The target is an acyltransferase from Pseudomonadota, or possibly one domain of it. The binder's site lies along an exposed beta strand, its flanking loops and a neighboring helix.

Target sequence: MREYEALLDGMIPQTQGVIRVFDKALSREYNSPHRYEALRQFLLASRSNRLMIVLHETDPIDRQCPRVIDLARHFSSAVKIRQTLRPARHVYDPFVIFDATHYLHRFHYDHLRAAQGMNDVIGAQQLLDRFAEIWEASAAAVFADKTGL

Starting minibinder, 79 residues: NRNGIISFESIANVGKERRYNKISYDAGKRLYRLLIPKSSGIIHRYLADTKQDMKDTVEDLRPKLTEREYRERMSFLNQ

The two are predicted to dock like this:
């Protein structure tokens, strides 16, 4: 998993518009100082930049990734965190899409079998279509002191 | 690539690693890697933590590989 997370960290600084994340739950690496700062710089680079996160399980974020909550609070128009509803709960292959050209895609969330695509517009578009379906089948996540993140 | 004149590592800008090697195993990380750079500038990298998962990956890619590329990858994995 360290190799996968290192690929992800290296791809954030190359992104100029939108990062889209689908997973079962948010990796603890999202609370690392390095990833937090990379995401923060991405969001500061332009007001039009977006971080869109949809997860099966959002409850752990408060304990495991409080820095992501901080990003969502400070960049409330740019950062959206959603939880899947029943029609999307069967999806088991996590992925991250960077703009519409790069991606990381895991075969399953239980073990490492993964693909990275760089400069692959066709592959990214296939994942973008899947992300849109999952996103439509989700609702804004609820956190202790905030709703609608 | 016959001469290695074109390096997809520089096109891909994938950090310090020179990742135009086709397939490898990192014993320290217990990790198989497969790198498929294309002349178009597209780069695919595959990771697997088991030999069998990487064999399955190579089989899934079979239509996109030449016979020589396929044999070389499977020969590595069958060692």

All structures and binding outcomes here are computed, not measured.

The binder's fourth strand pairs with the target strand: binder Ile43, Arg45, Leu47 and the loop residue Asp49 form backbone hydrogen bonds with target Met118, Gln116, Ala114 and Leu112, respectively. Salt bridges join binder Lys29 and Arg33 to target Glu3, and binder Asp60 to target Arg113. Each trial makes replacements in the current lead, the best design so far, and is compared with it.

Problem: What does K51A do in the binder's first helix?

Solution: Predicted affinity falls sharply. Lys51 has no lasting contact with the target, yet the alanine variant cannot be placed reliably. The contacts do not explain this, and the starting design remains the current lead.

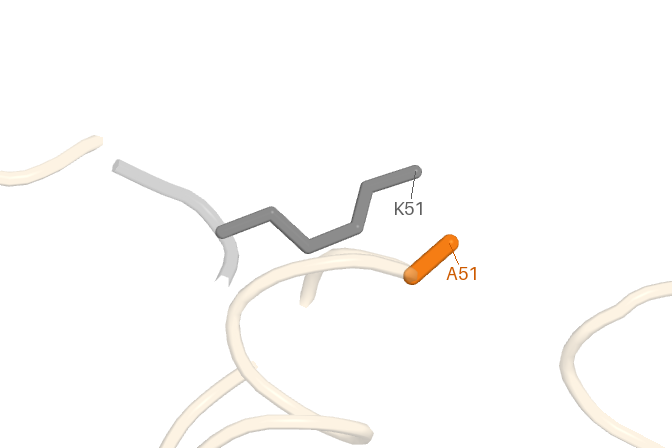
K51A is overlaid on the earlier pose, old side chain gray and new orange, with no target residue (blue in other close-ups) near enough to draw. Throughout, dashed lines are the polar contacts of just the one model drawn; the discussion ignores those that don't recur across predictions.

Problem: How does the fourth strand take R45M with L47F?

Solution: The variant ranks far lower. Binder Arg45 and Leu47 rest against target Leu7 and Glu3, and with both replaced no dependable binding mode emerges. The rigid phenyl ring may fit poorly beside the target helix, but neither replacement is tested alone.

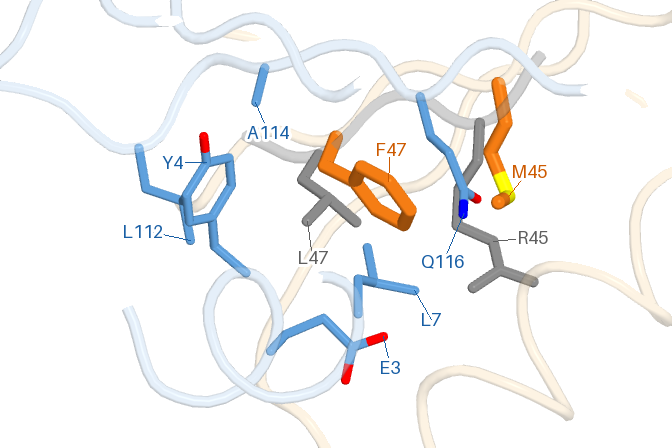
R45M and L47F are shown with target Glu3, Leu7, Ala114 and Gln116.

Problem: What about R45L by itself?

Solution: It outperforms the start in silico and becomes the current lead. Like arginine, leucine touches target Leu7 and keeps the backbone bond to target Gln116, while binder Ile11 gains contact with target Met118. A compact nonpolar side chain plausibly suits the hydrophobic Leu7, though the added contact elsewhere may also contribute.

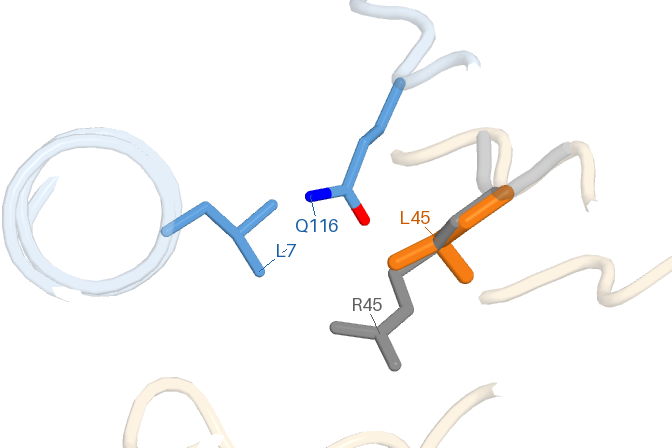
R45L is shown with target Leu7 and Gln116.

Problem: What follows from combining F8Y, L47M and D53E?

Solution: This is expected to be a much weaker binder. In the current lead, first-strand Phe8 only grazes target Gly10, Leu47 lies against target Glu3, and Asp53 hydrogen bonds to target His111 while touching target Arg113. The variant's placement is uncertain. Longer side chains at 47 or 53 could upset those fits, but their effects cannot be separated.

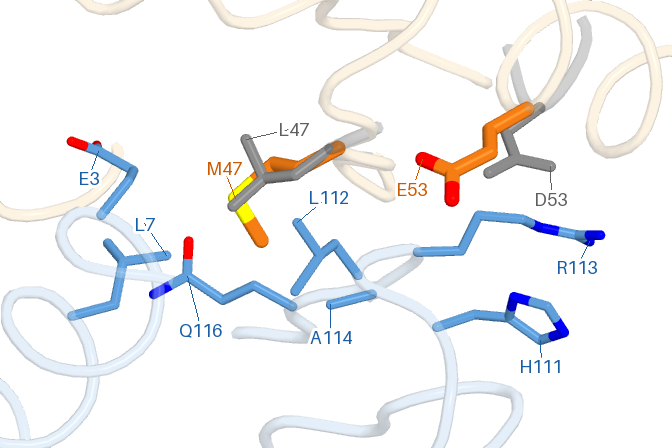
L47M and D53E appear with target Glu3, His111, Arg113 and Ala114.

Problem: How do I11L and L45Y fare together?

Solution: They are computed to be strongly unfavorable. Binder Ile11, on the first strand, nestles against target Met11, Gln14 and Met118, and binder Leu45 meets target Leu7. The variant has no trustworthy pose, perhaps because altered branching or a bulky ring spoils this largely nonpolar packing.

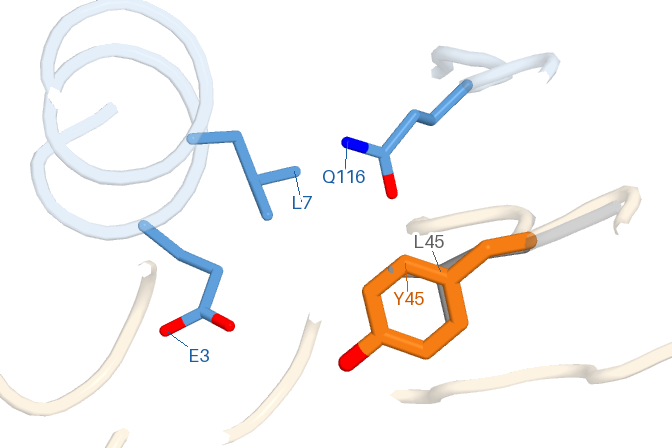
L45Y is drawn beside target Glu3, Leu7 and Gln116.

Problem: What happens when G4M accompanies the reversal L45R?

Solution: The pair ranks far lower, so Leu45 stays. Binder loop position 4 makes no sustained target contact as glycine or methionine. Arg45 keeps leucine's contacts with target Leu7 and Gln116 and adds a hydrogen bond to the latter. An extra hydrogen bond evidently does not guarantee a better prediction, and the contacts leave the size of the drop unexplained.

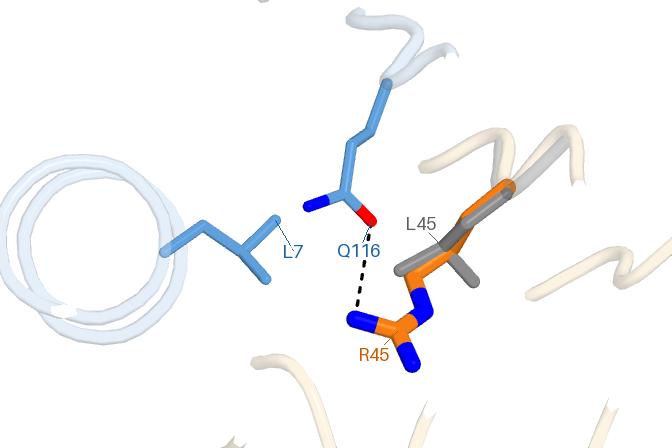
L45R appears with target Leu7 and Gln116.

Problem: Where do S7F, Y46F and D49K take the design?

Solution: Predicted affinity falls steeply. Binder Ser7 has no regular target partner, Tyr46 covers target Ala115, and Asp49 touches target Leu112 and hydrogen bonds to its backbone. No reliable complex is predicted afterward. Reversing the charge at 49 may disturb the end of the paired strand, although the other replacements could matter too.

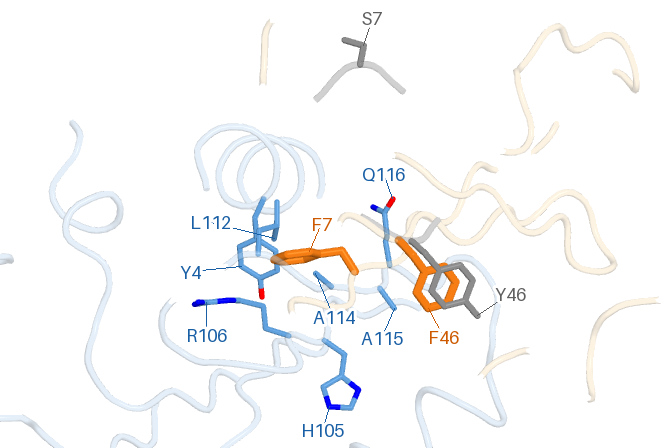
S7F and Y46F are overlaid on the earlier pose, with target residues including Tyr4, His105 and Ala115.

Problem: What if L45R comes with E67D and R73F?

Solution: This variant ranks higher and becomes the current lead. Arg45 again holds target Leu7 and adds a hydrogen bond to target Gln116, while binder Ile11 loses its contact with target Met118. Positions 67 and 73, in the binder's second helix, have no steady target partners before or after. Since L45R ranks far lower alongside G4M, the accompanying replacements seem to matter, possibly through the binder's own fold.

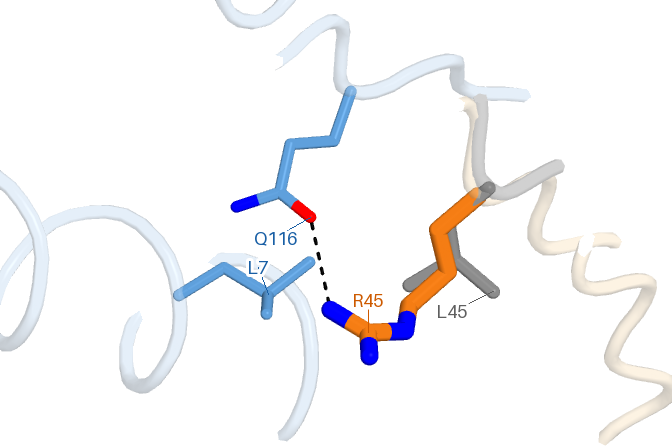
Target Leu7 and Gln116 are drawn around L45R.

Problem: How does the fourth strand respond to I43Q?

Solution: The variant underperforms badly in silico. Binder Ile43 pairs its backbone with target Met118, and with glutamine the binding mode becomes uncertain. Glutamine has the same backbone groups, so the likely loss is isoleucine's preference for strands or its nonpolar surface beside methionine.

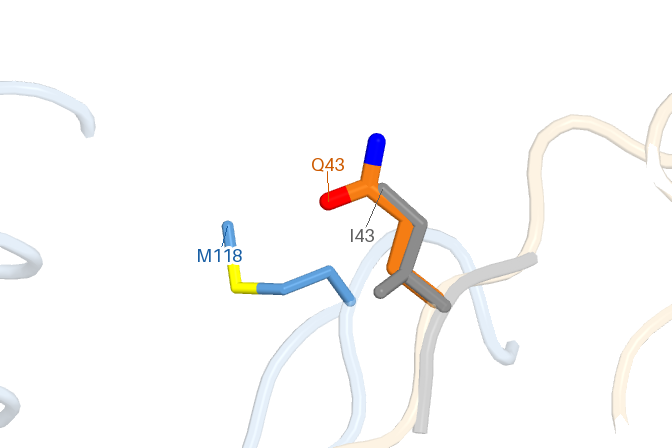
I43Q is shown beside target Met118.

Problem: What is the effect of R45V, L47V and D60N?

Solution: A much weaker binder is expected. The current lead reaches target Leu7 with Arg45, target Glu3 and Tyr4 with Leu47, and target Arg113 with Asp60, whereas the variant finds no convincing position. Valines suit strands but may be too short here, and neutral asparagine cannot form a salt bridge. Any of these could contribute.

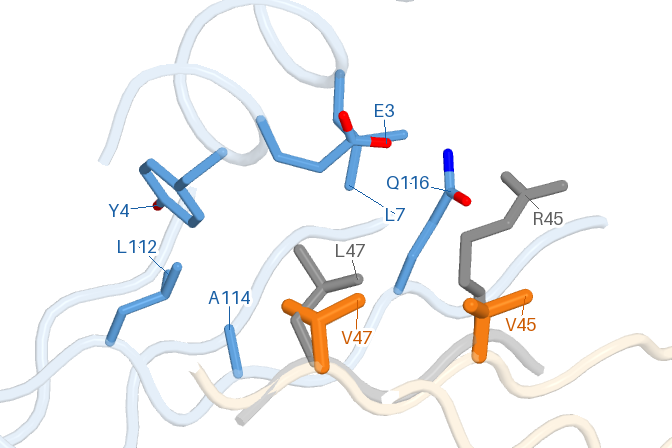
R45V and L47V appear with target Glu3, Tyr4, Leu7 and Gln116.

Problem: What do the loop replacements K29A and D49S do?

Solution: Together they rank far lower. Binder Lys29 forms a salt bridge with target Glu3, and binder Asp49 holds target Leu112. The new contacts cannot be read with confidence, but alanine lacks the charge to pair with glutamate, which may be part of the cost.

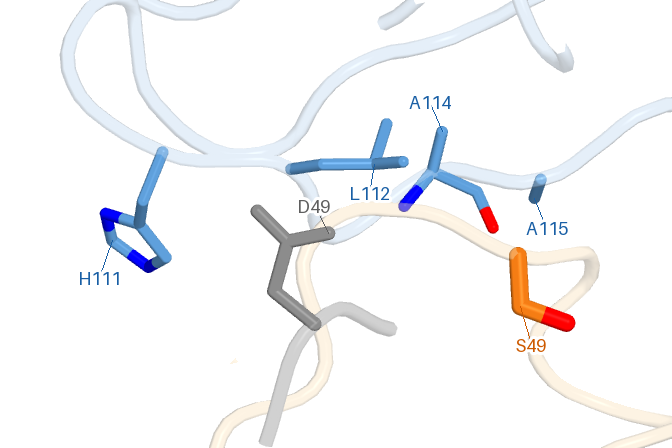
D49S is overlaid on the earlier pose near target His111, Leu112, Ala114 and Ala115.

Problem: How do I42S, I43W and A48W affect the fourth strand?

Solution: They are computed to be highly unfavorable. Binder Ile42 leans on target Asp120, Ile43 pairs with target Met118, and Ala48 just brushes target Leu112 and Arg113. The variant cannot be positioned dependably. Removing two isoleucines may weaken the strand, and two tryptophans may crowd it.

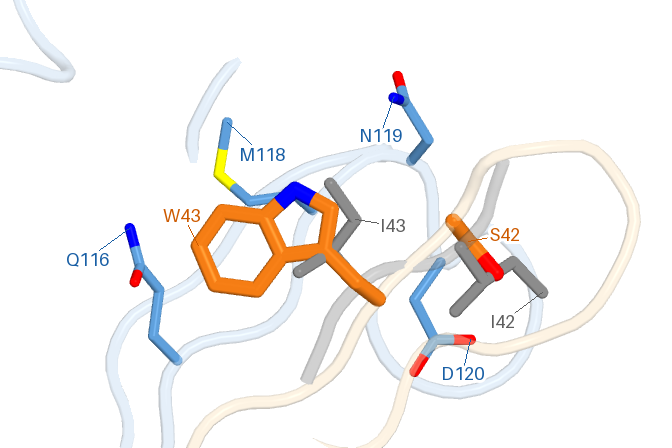
I42S and I43W are drawn with target Gln116, Met118, Asn119 and Asp120.

Problem: What does D49F do alone?

Solution: Predicted affinity falls a long way. Aspartate's backbone bond and packing with target Leu112 give way to an unresolved binding mode. This single replacement suggests that the binder loop suits a small polar residue better than a large aromatic one.

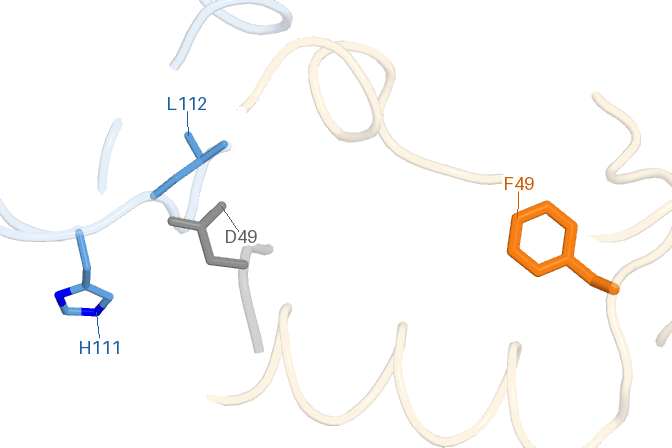
D49F is overlaid on the earlier pose beside target His111 and Leu112.

Problem: What comes of L31N in the third strand?

Solution: It underperforms by a wide margin in silico. Binder Leu31 lies against target Glu3, and asparagine hydrogen bonds to that residue instead, while binder Arg33 gains packing against it. Leucine may serve better by covering the glutamate's nonpolar stem, since an exposed hydrogen bond must compete with water.

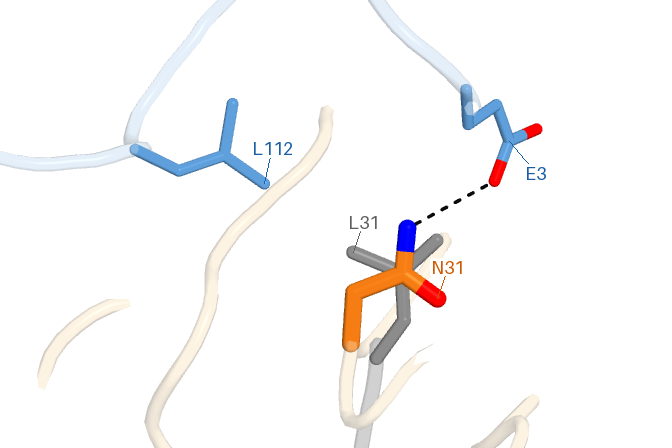
L31N is shown with target Glu3 and Leu112.

Problem: What results from Y46I with D49A?

Solution: The variant is expected to be a far weaker binder. In the current lead, Tyr46 sits over target Ala115 and Asp49 pairs its backbone with target Leu112, but with both replaced the complex is poorly defined. Isoleucine may cover the small Ala115 less well than a ring does, and alanine removes a polar group that may shape the loop. Neither effect is isolated.

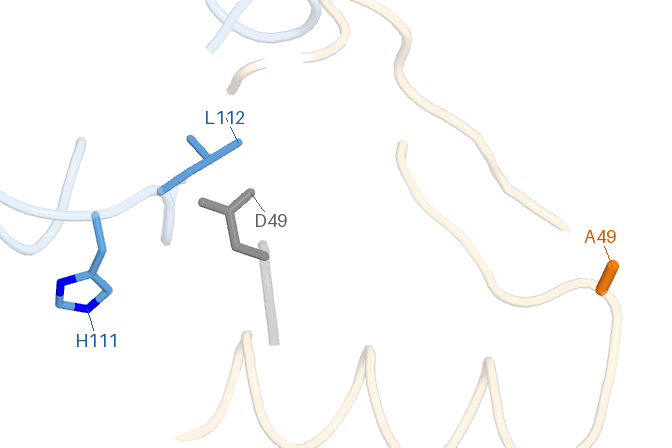
D49A is overlaid on the earlier pose next to target His111 and Leu112.

Problem: How does D49S fare when paired with K22R?

Solution: The variant ranks lower. Ser49 keeps the backbone bond and packing with target Leu112, and position 22 in the binder's second strand has no persistent target contact either way, so the contacts offer no explanation. The loss is milder than with K29A and D49S, which suggests that binder Lys29 matters.

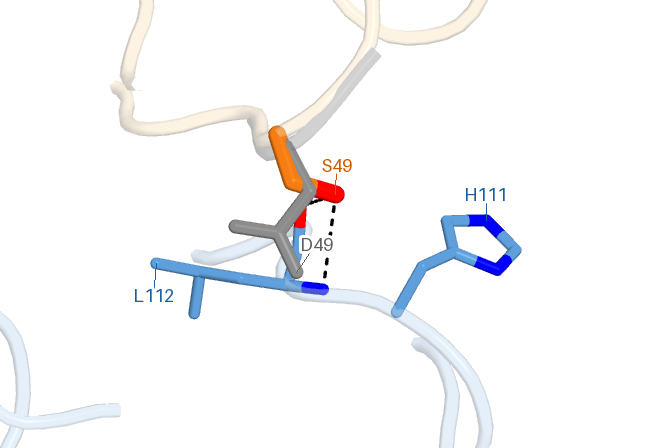
D49S is shown with target His111 and Leu112.

Problem: What do V58I and Y70F do in the binder's first and second helices?

Solution: Predicted affinity rises, and the variant becomes the current lead. Neither position has a lasting target contact before or after, so the contacts do not account for the gain. An added methyl group and a removed hydroxyl make both side chains more nonpolar, which may improve the binder's own packing, though neither replacement can be credited alone.

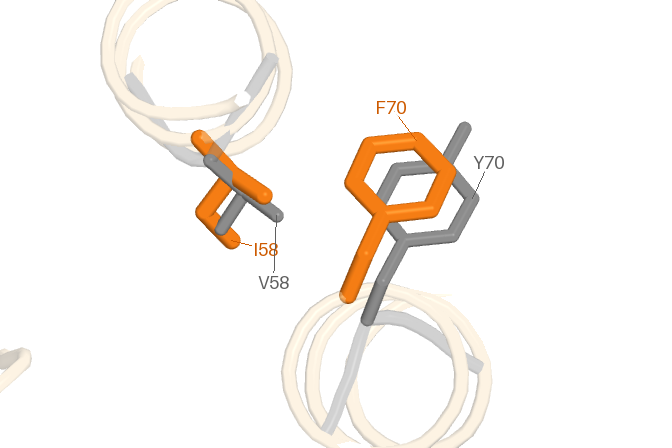
V58I and Y70F are shown, with no target residue close enough to draw.

Problem: What does G41L do at the start of the fourth strand?

Solution: It ranks far lower. Leucine keeps glycine's backbone hydrogen bond to target Asn119, but the binder shifts on the target and its Ile43 no longer rests against target Met118. Glycine has no side chain, and there may be no room for a bulky one without moving the strand.

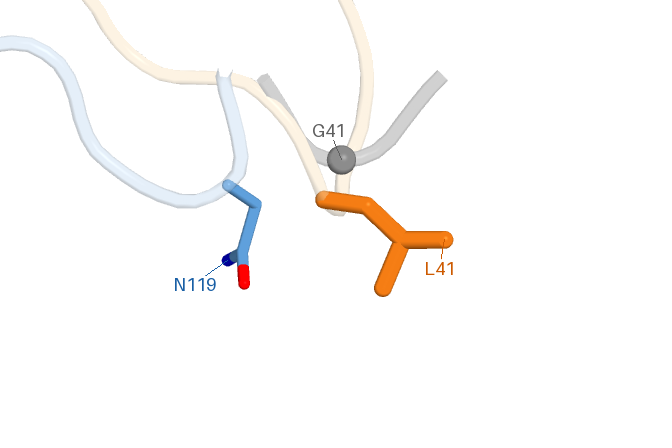
G41L is drawn beside target Asn119.

The best design overall is the one produced by V58I and Y70F. It also carries E67D and R73F, has its original arginine back at position 45, and ranks far higher than the start, with a confidently predicted interface.

Final sequence: NRNGIISFESIANVGKERRYNKISYDAGKRLYRLLIPKSSGIIHRYLADTKQDMKDTIEDLRPKLTDREFREFMSFLNQ

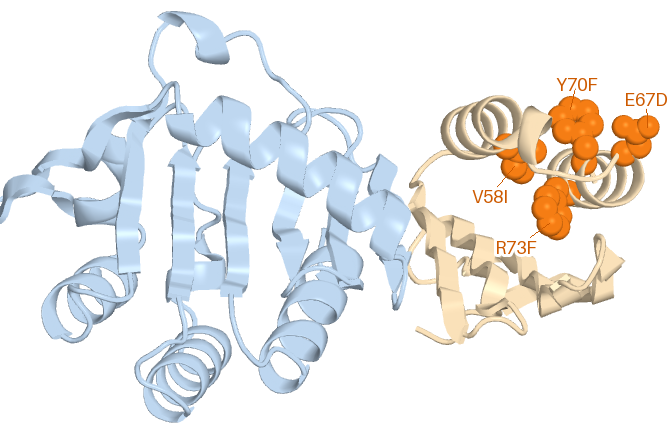
The final complex is shown with the target pale blue, the binder pale orange and the side chains that differ from the start as orange spheres.

Against this target, the predictions favor a binder strand that pairs its backbone with target Ala114, Gln116 and Met118. Along it they favor glycine at 41, isoleucine at 43 against target Met118, and leucine at 47 against target Glu3, although 47 is only ever replaced alongside other positions. Position 45 can meet target Leu7 with leucine or with arginine's long stem, depending on the rest of the binder. Binder Ile42 and His44 at target Asp120, and binder Tyr46 over target Ala115, complete the strand's contacts. At binder position 49, beside target Leu112, the small acidic aspartate is favored, as every variant that replaces it ranks lower.

Around the strand, the favored designs match the target's charges. Binder Lys29 and Arg33 pair with target Glu3 while nonpolar Leu31 lies against it, and binder Asp60 and Thr57 engage target Arg113. The predictions disfavor bulky side chains at 41 or 49 and polar amides at 31 or 43, and variants that neutralize Lys29 or Asp60 also rank far lower. All four retained replacements lie in the binder's helices without steady target contact, so the predictions favor preserving the interface while refining the fold that supports it.